A phenylalanine on one of the target's helices sat at the heart of the binding site, ringed by aromatic and aliphatic side chains from the binder. Nearby, a target strand paired with the binder's second strand, and arginines lined the rim of the site. The target was a DNA-binding response regulator from Streptomyces, and the binder was a miniprotein of 63 residues.

Target sequence: MGSTGAGTDAGAETGAGTDTDAGTDAGLGGDVGGRQGGEDLVRVLVVDDHPVFRMGMAALLGSLPGIVVAGEADTADAAVAAVVAQRPDVVVMDLNLGERDASGVEATREILRLCPGTAVLVVTMLDDDASVFASIRAGARGYLLKGAGPAEVERAVRAVANGEVILGPAVAGRAVAHLTGTASAAPAPDALGGLTAREREVLDLVARGLDNRVISRHLTLSQKTVRNHLSNILTKLQATSRGEVIVRARRAGLGGP

Starting binder sequence: MPRITIEDGFIVLTMKASDNDRFDDLFAELYRKRVEIIGSPDQLTGRDLIDHFAEVLRLINSQ

This is the structural model for those sequences.
């Protein structure tokens, strides 16, 4: 009697086979939270290892029109299994699901590999930019801090269900400050806007750590010409050393493969 | 038309569902390049995130 599944649940629904033309995809769309077939219900799975927060989130979401809680999970493995079983539209995912940092990022990646139609909204205590990056790279479509209010949660759930990428104000405020509040002047292209096209090519190779001889071969220039370009680059960037040029170029997004 | 907006303090990216795979690939490539330059993902900033979003959408639009 080791198996818990007392019912293998042989209760396969009888209607599944009536329209043989429809194919299996039509069967999936007909009964299980299909966004195209349903009247805009958003089915949400809540994943958090803190029971009070998880219960509060489920209660909040269940109170919202057009949103239903399809399930809850408290570990990364349970979350993945629940997504495969329930096929929710949205997963509200905490990043720390136990003792390991970023276990929710790994769960996000696995969920989206198995069920690419699901959207993941991260709601977490982690407020650093690296965690935001890692989440988006794993495929998450939204990021909120746990201090977010009910209206923010509702907006973010609806946005990711609708295929948008959304960052909450607490996370967004730091990012936006670099564009509006710092008066940090140049957009990335404008920061290097005084460089000619050739100077930009030279700068990119310098930022990769190549020496002048290698650069001269890559660009079919003499080493003297490369030095002249570097001198002009130093002047235009107001840099005093090759090392400073490399740092500045990399901060402006150069030096990639 | 893919775009970035700021709405009530939120940053919102709007794009077609058909762009999702391309968004993911481009974002991952820009991420890898940036981390290679700065040496650690712990050095990534909110400005980097906005720059990445903008560049990915530019590349999607420029096909």
């Amino acid at each position: 009697m080791g198996s818990t599944g007392a019912g293998t649940d042989a209760g396969a629904e009888t209607g599944a086979g009536t329209d043989t033309d429809a194919g299996t995809d039509a069967g999936l769309g007909g009964d299980v939270g299909g966004r195209q077939g349903g009247e805009d219900l958003v089915r949400v799975l809540v994943v958090d290892d803190h029971p009070v927060f998880r219960m509060g989130m489920a209660a909040l979401l269940g109170s919202l029109p057009g949103i239903v809680v399809a399930g809850e999970a408290d570990t990364a493995d349970a979350a993945v299994a629940a997504v495969v079983a329930q096929r929710p539209d949205v997963v509200v995912m905490d990043l720390n699901l136990g003792e390991r940092d970023a276990s929710g990022v790994e769960a996000t990646r696995e969920i989206l590999r198995l069920c690419p139609g699901t959207a993941v909204l991260v709601v977490t205590m982690l407020d650093d930019d690296a965690s935001v990056f890692a989440s988006i790279r794993a495929g998450a479509r939204g990021y909120l801090l746990k201090g977010a209010g009910p209206a923010e949660v509702e907006r973010a759930v609806r946005a990711v269900a609708n295929g948008e990428v959304i960052l909450g104000p607490a996370v967004a405020g730091r990012a936006v400050a670099h564009l509006t509040g710092t008066a940090s002047a140049a957009p990335a292209p404008d920061a290097l806007g005084g460089l000619t096209a050739r100077e930009r090519e030279v700068l990119d190779l310098v930022a990769r750590g190549l020496d002048n001889r290698v650069i001269s071969r890559h660009l079919t220039l003499s080493q003297k010409t490369v030095r002249n370009h570097l001198s002009n680059i130093l002047t235009k960037l107001q840099a005093t050393s090759r090392g400073e040029v490399i740092v500045r170029a990399r901060r402006a997004g150069l030096g990639g493969p | 038309m893919p775009r970035i907006t700021i709405e009530d303090g939120f940053i919102v990216l709007t794009m077609k569902a058909s762009d999702n795979d391309r968004f993911d690939d481009l974002f991952a490539e820009l991420y890898r390049k940036r981390v290679e330059i700065i040496g650690s993902p712990d050095q990534l900033t909110g400005r980097d995130l906005i720059d990445h979003f903008a560049e990915v959408l530019r590349l999607i639009n420029s096909q």

All structures and effects on binding described here were predicted by computation, and none was measured in a laboratory. Each candidate was made from the baseline, the best design up to that point, and compared with it.

The first candidate combined I11N, M15W, L44F and L49R. Binder Ile11 made a backbone hydrogen bond with target Leu167 and rested against Leu167, Ala172 and Val176, while Met15 only grazed the target. Binder Leu44 and Leu49 both met the central phenylalanine, target Phe133, and Leu49 also reached Val132 and Leu167. Predicted affinity was severely compromised. No reliable bound arrangement emerged. Placing asparagine and arginine against hydrophobic surfaces was a plausible cause, although no single substitution could be blamed.

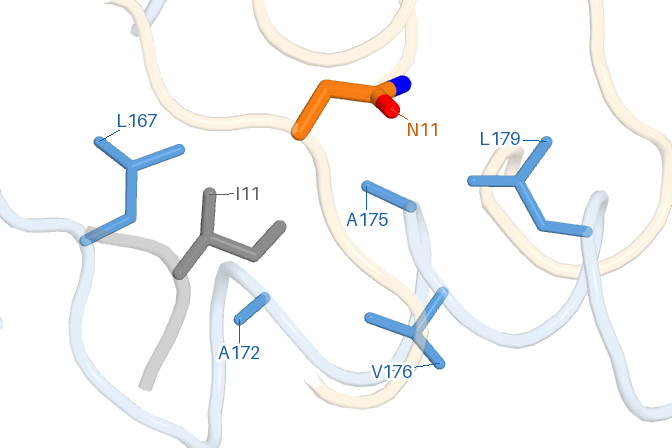
I11N overlaid on the baseline pose, with the old side chain in gray, the new one in orange, and target residues including Leu167, Ala172 and Val176 in blue. Each close-up shows one of several predicted models, with close polar atoms joined by dashes; the text follows the consensus of the predictions, so the two can differ.

H52L and F53Y altered the binder's second helix, where His52 lay against target Phe133 and Phe53 against target Ile136 and Leu167. With this pair on the binder, predicted binding went down. Leu52 still met Phe133, but Tyr53 retained only Ile136, and the binder shifted. The added hydroxyl may have been poorly suited to this nonpolar patch.

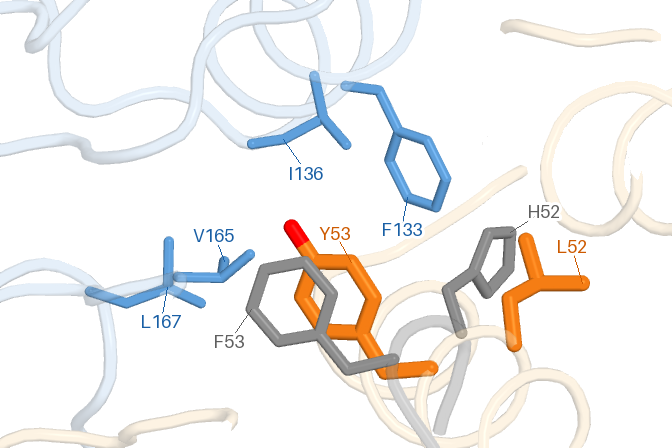
F53Y and H52L with target Phe133, Ile136, Val165 and Leu167.

L44N and I50L changed the binder's loop leucine beside target Phe133 and the isoleucine that touched target Ala175 and Leu179. Set against the baseline, the candidate was predicted to be far worse. It could not be placed on the target with confidence. Loss of hydrophobic cover for Phe133 seemed a likelier cause than the exchange of one aliphatic isomer for another.

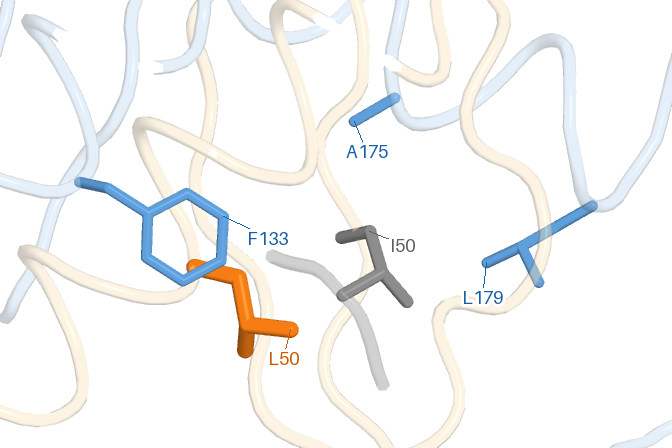
I50L overlaid on the baseline pose, with target Phe133, Ala175 and Leu179.

V12I and N20R came next. Binder Val12, in the pairing strand, contacted target Glu164 and Ile166, and Asn20, in the first helix, brushed target Arg141. In comparison to the baseline, this binder showed a gain in predicted affinity. Ile12 kept the same partners, Arg20 reached target Gly163, and the pose shifted. Isoleucine preserves the β-branching that suits a strand and may have filled the space better, but the arginine could equally have contributed. Both substitutions were carried forward.

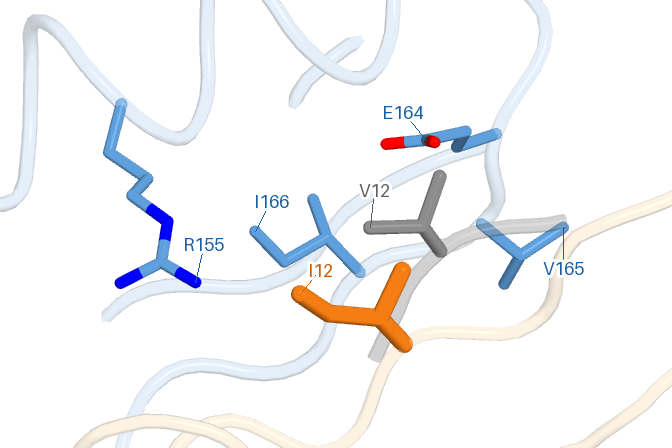
V12I with target Arg155, Glu164, Val165 and Ile166.

Another candidate paired F10S with R34H. The ring of binder Phe10 lay among target Glu152, Arg155, Ile166, Gly168 and Pro169. Binder Arg34 hydrogen-bonded to target Ser231 and touched Leu234. Computed affinity was compromised. Ser10 reached only Ile166, His34 kept only Leu234, and binder Ile11 traded its side-chain contact with target Leu167 for one with Leu179. Serine probably left bare much of the surface that the ring had covered, though the lost hydrogen bond may also have mattered.

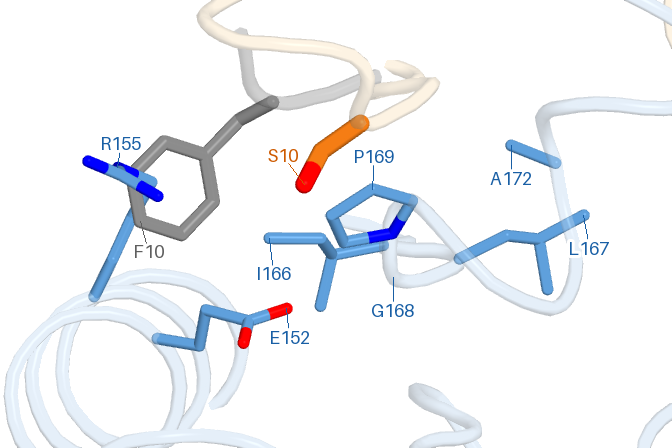
F10S with target residues including Glu152, Arg155, Ile166 and Pro169.

L13E, R20K, F27S and K33Q were introduced together. Binder Leu13 met target Val165 through both a backbone hydrogen bond and packing, and Arg20 touched target Gly163. Binder Phe27 spanned target Phe133, Ile136 and Arg137, while Lys33 skimmed target Thr240 and Ser241. With these on the binder, modelled binding fell steeply. No dependable complex remained to inspect. A charge at position 13 and the removal of the ring at position 27 were the chief suspects, since both replaced hydrophobic contacts.

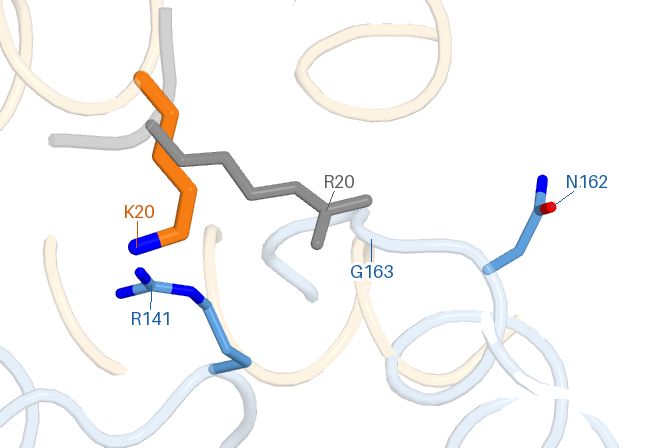
R20K overlaid on the baseline pose, with target Arg141, Asn162 and Gly163.

The next candidate carried M15F, A28D, D42E and I50L. Binder Met15, Ala28 and Asp42 made only glancing contact with target Val165, Arg137 and Ala130, respectively, and Ile50 lay against target Ala175, His178 and Leu179. With the baseline as reference, predicted binding came out better. Phe15 settled on Val165, and Asp28 formed a salt bridge with Arg137. Glu42 had no lasting contact, and Leu50 kept Ala175 and Leu179. Elsewhere, binder Glu7 gained packing against target Arg155, and binder Arg20 left Gly163.

The firmer contacts at positions 15 and 28 offered the likeliest explanation, although neither was tested alone. The presence of I50L here also suggested that L44N had done the damage in their earlier pairing. All four substitutions entered the baseline.

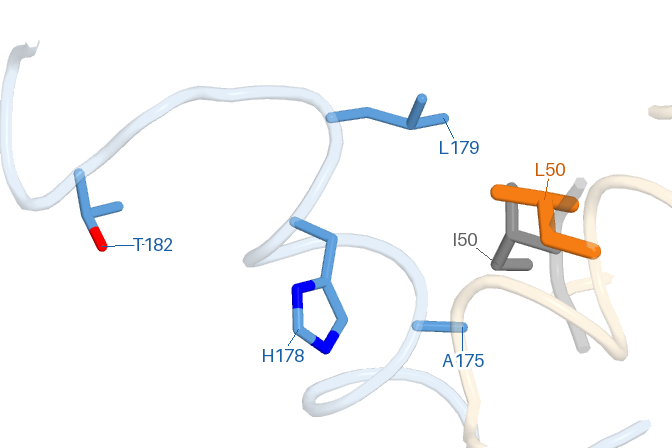
I50L with target Ala175, His178, Leu179 and Thr182.

T14M and K33T replaced binder Thr14, which hydrogen-bonded to target Glu164, and Lys33, which by then had no regular partner. Compared with the baseline, this binder showed a large loss of predicted affinity. Its position on the target became uncertain. Methionine lacks both threonine's hydroxyl and its strand-favoring branch, which may have weakened the pairing, but threonine at position 33 could also have unsettled the binder's first helix.

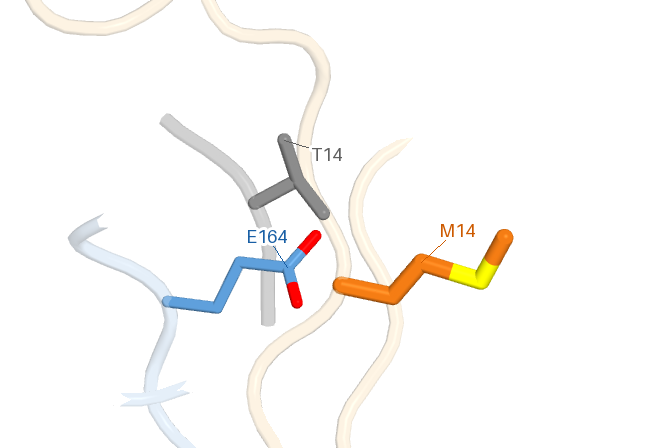
T14M overlaid on the baseline pose, with target Glu164.

F10L and T45I followed. Binder Phe10 still lay between target Glu152, Arg155, Ile166, Gly168 and Pro169, while Thr45 lightly touched target Asp129 and Phe133. Expected affinity was badly compromised. There was no trustworthy pose to show why. Leucine may have been a poor replacement for a flat ring, yet the candidate with the much smaller serine had suffered less, so T45I may well have shared the responsibility.

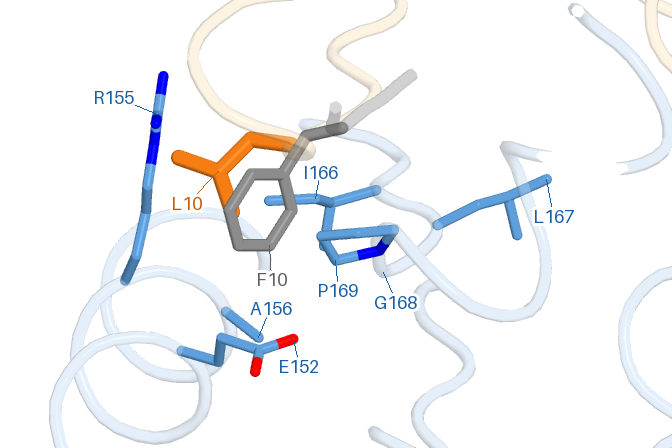
F10L overlaid on the baseline pose, with target residues including Glu152, Arg155, Ile166 and Pro169.

G9K, L13N, K33H and L44V made up another candidate. Binder Gly9 skirted target Gly168, Pro169 and Ala172, Leu13 paired with target Val165, Lys33 had no stable contact, and Leu44 leaned on target Phe133. These substitutions on the binder sent predicted binding sharply down. No convincing complex formed. A polar residue at position 13 and a replacement for Leu44 had each accompanied a large loss before, suggesting that both leucines mattered. Changes to Lys33 had done so too, however, and none of these effects was isolated.

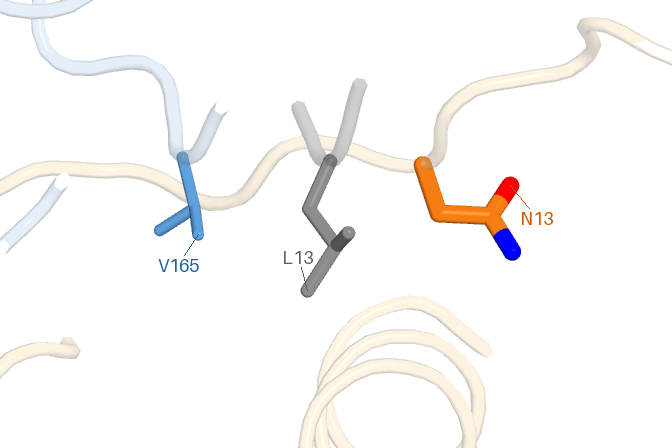
L13N overlaid on the baseline pose, with target Val165.

G46P was tested alone. Binder Gly46, at the start of the second helix, made a backbone hydrogen bond to target Asp129. Set against the baseline, predicted binding was roughly equivalent. Pro46 lost the hydrogen bond but nestled against target Asp129, Arg174 and Ala175. Proline has no amide hydrogen to donate, and its new packing may have offset that loss. The baseline kept glycine.

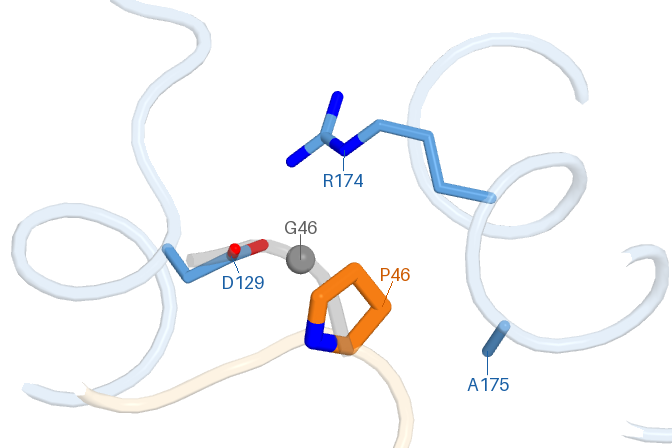
G46P with target Asp129, Arg174 and Ala175.

E7W and R34Y exchanged two charged residues for aromatic ones. Binder Glu7 lay against target Arg155 and formed a salt bridge with it, whereas Arg34 no longer had a consistent partner. Relative to the baseline, this binder showed a loss of computed affinity. Trp7 still touched Arg155, Tyr34 found no steady contact, and the pose moved. Packing alone apparently did not replace the charge pair, although an indirect effect from position 34 remained possible.

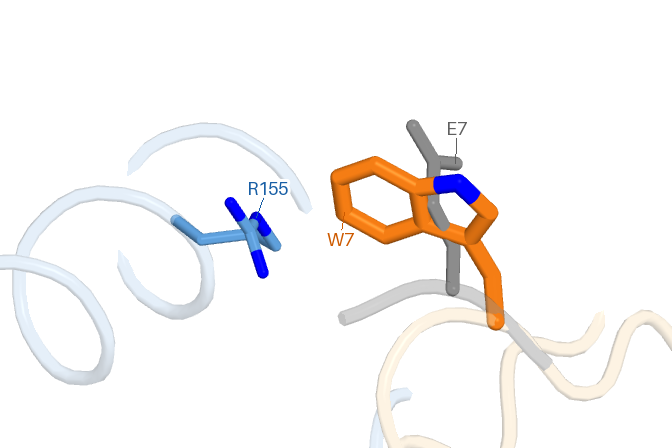
E7W with target Arg155.

D24L changed a single residue in the binder's first helix, where Asp24 formed a salt bridge with target Arg141. Predicted affinity improved. Leu24 lay against target Gly139, and the binder shifted. Glycine leaves its backbone accessible, so a nonpolar side chain may have fitted closely there, while the former salt bridge may have been worth little after the cost of stripping water from its charges. The substitution was carried forward.

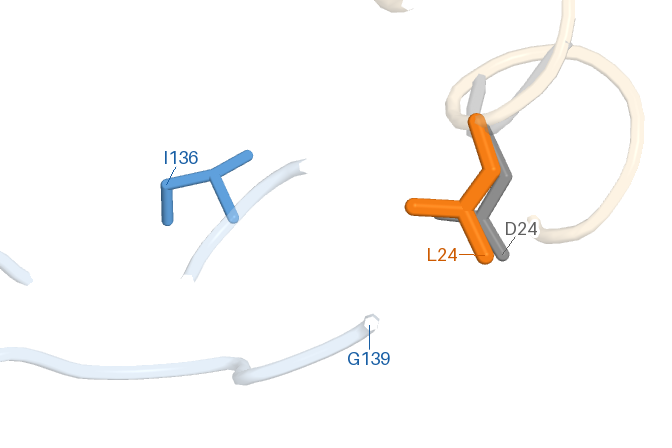
D24L with target Ile136 and Gly139, the earlier binder overlaid on the new pose.

M1P, T5E, F10W and R20Q were then combined. Binder Met1 and Thr5 had no persistent contacts, and Phe10 held its usual place. Binder Arg20 now hydrogen-bonded to the backbone of target Gly139 and lay against the like-charged Arg141. With these on the binder, predicted binding stayed about flat. Trp10 kept the ring's partners and added target Leu144 and Leu167, Gln20 hydrogen-bonded to Arg141, and Pro1 and Glu5 remained unengaged. The pose shifted, and binder Asp8 lost its salt bridge with target Arg155. A larger aromatic thus seemed acceptable at position 10, with gains and losses perhaps cancelling. The baseline was retained.

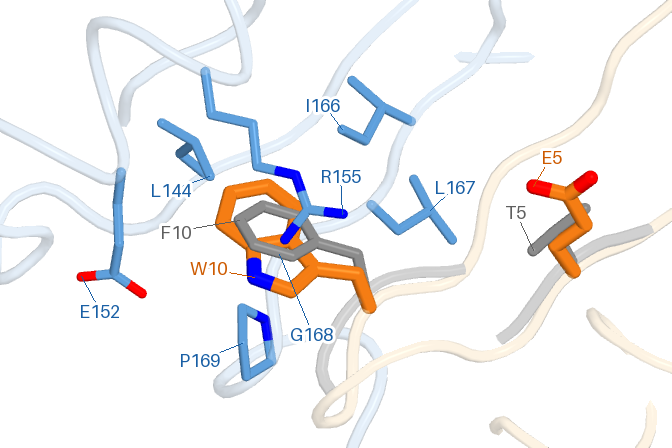
F10W and T5E with target residues including Leu144, Arg155, Ile166 and Leu167, the earlier binder overlaid on the new pose.

F27L and A54M altered one residue in each binder helix. Phe27 contacted target Phe133, Ile136 and Arg137, and Ala54 had no regular target contact. Against the baseline, modelled binding came out worse. Leu27 kept Ile136 and Arg137 but lost Phe133, and Met54 gained no partner. The binder moved, and its Leu49 lost contact with target Leu167. The ring at position 27 was probably needed to reach Phe133 and keep the surrounding cluster seated.

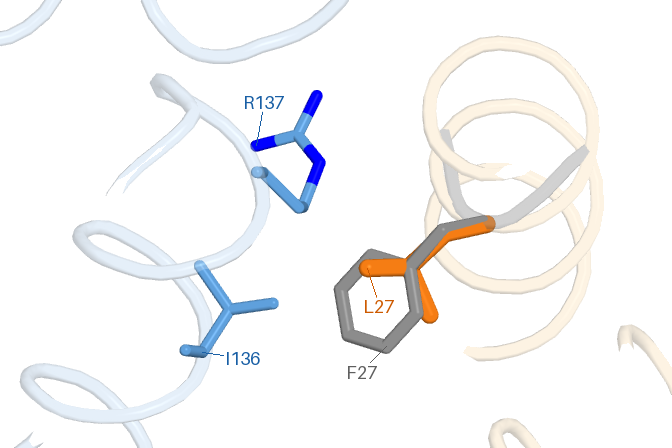
F27L with target Ile136 and Arg137, the earlier binder overlaid on the new pose.

The best design overall was the baseline established by D24L, which carried V12I, M15F, N20R, D24L, A28D, D42E and I50L. It was predicted to bind far better than the starting design, and its interface was modelled with confidence.

Final binder sequence: MPRITIEDGFIILTFKASDRDRFLDLFDELYRKRVEIIGSPEQLTGRDLLDHFAEVLRLINSQ

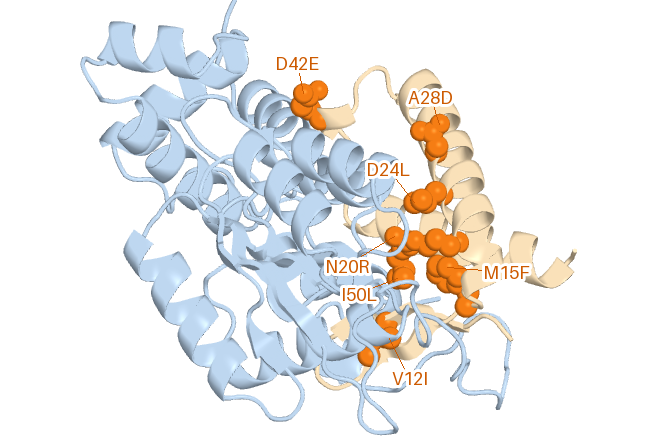
The whole final complex, with the target in pale blue, the binder in pale orange, and side chains that differ from the start as orange spheres.

The predictions favored a binder that paired its backbone at positions 11 and 13 with target Leu167 and Val165. Along that strand, they favored an aromatic ring at position 10 and aliphatic side chains at 11 to 13, followed by a threonine hydrogen-bonded to target Glu164 and a loop phenylalanine against Val165. They also favored a largely hydrophobic enclosure for target Phe133, built from binder Phe27, Tyr31, Leu44 and Leu49. Beside it, binder Phe53 covered target Ile136 and Leu167, and an aliphatic residue at position 50 covered target Ala175 and Leu179.

At the rim, the preferred designs set acidic residues at binder positions 7 and 8 against target Arg155, and at 28 against Arg137. Position 24, the only improvement traced to a single substitution, did better with leucine than with a salt-bridging aspartate. Most other evidence came from combined substitutions and was less certain, but the predictions disfavored polar or charged residues in the hydrophobic contacts, loss of the rings at positions 10 and 27, and removal of the polar interactions made by binder Glu7 and Thr14.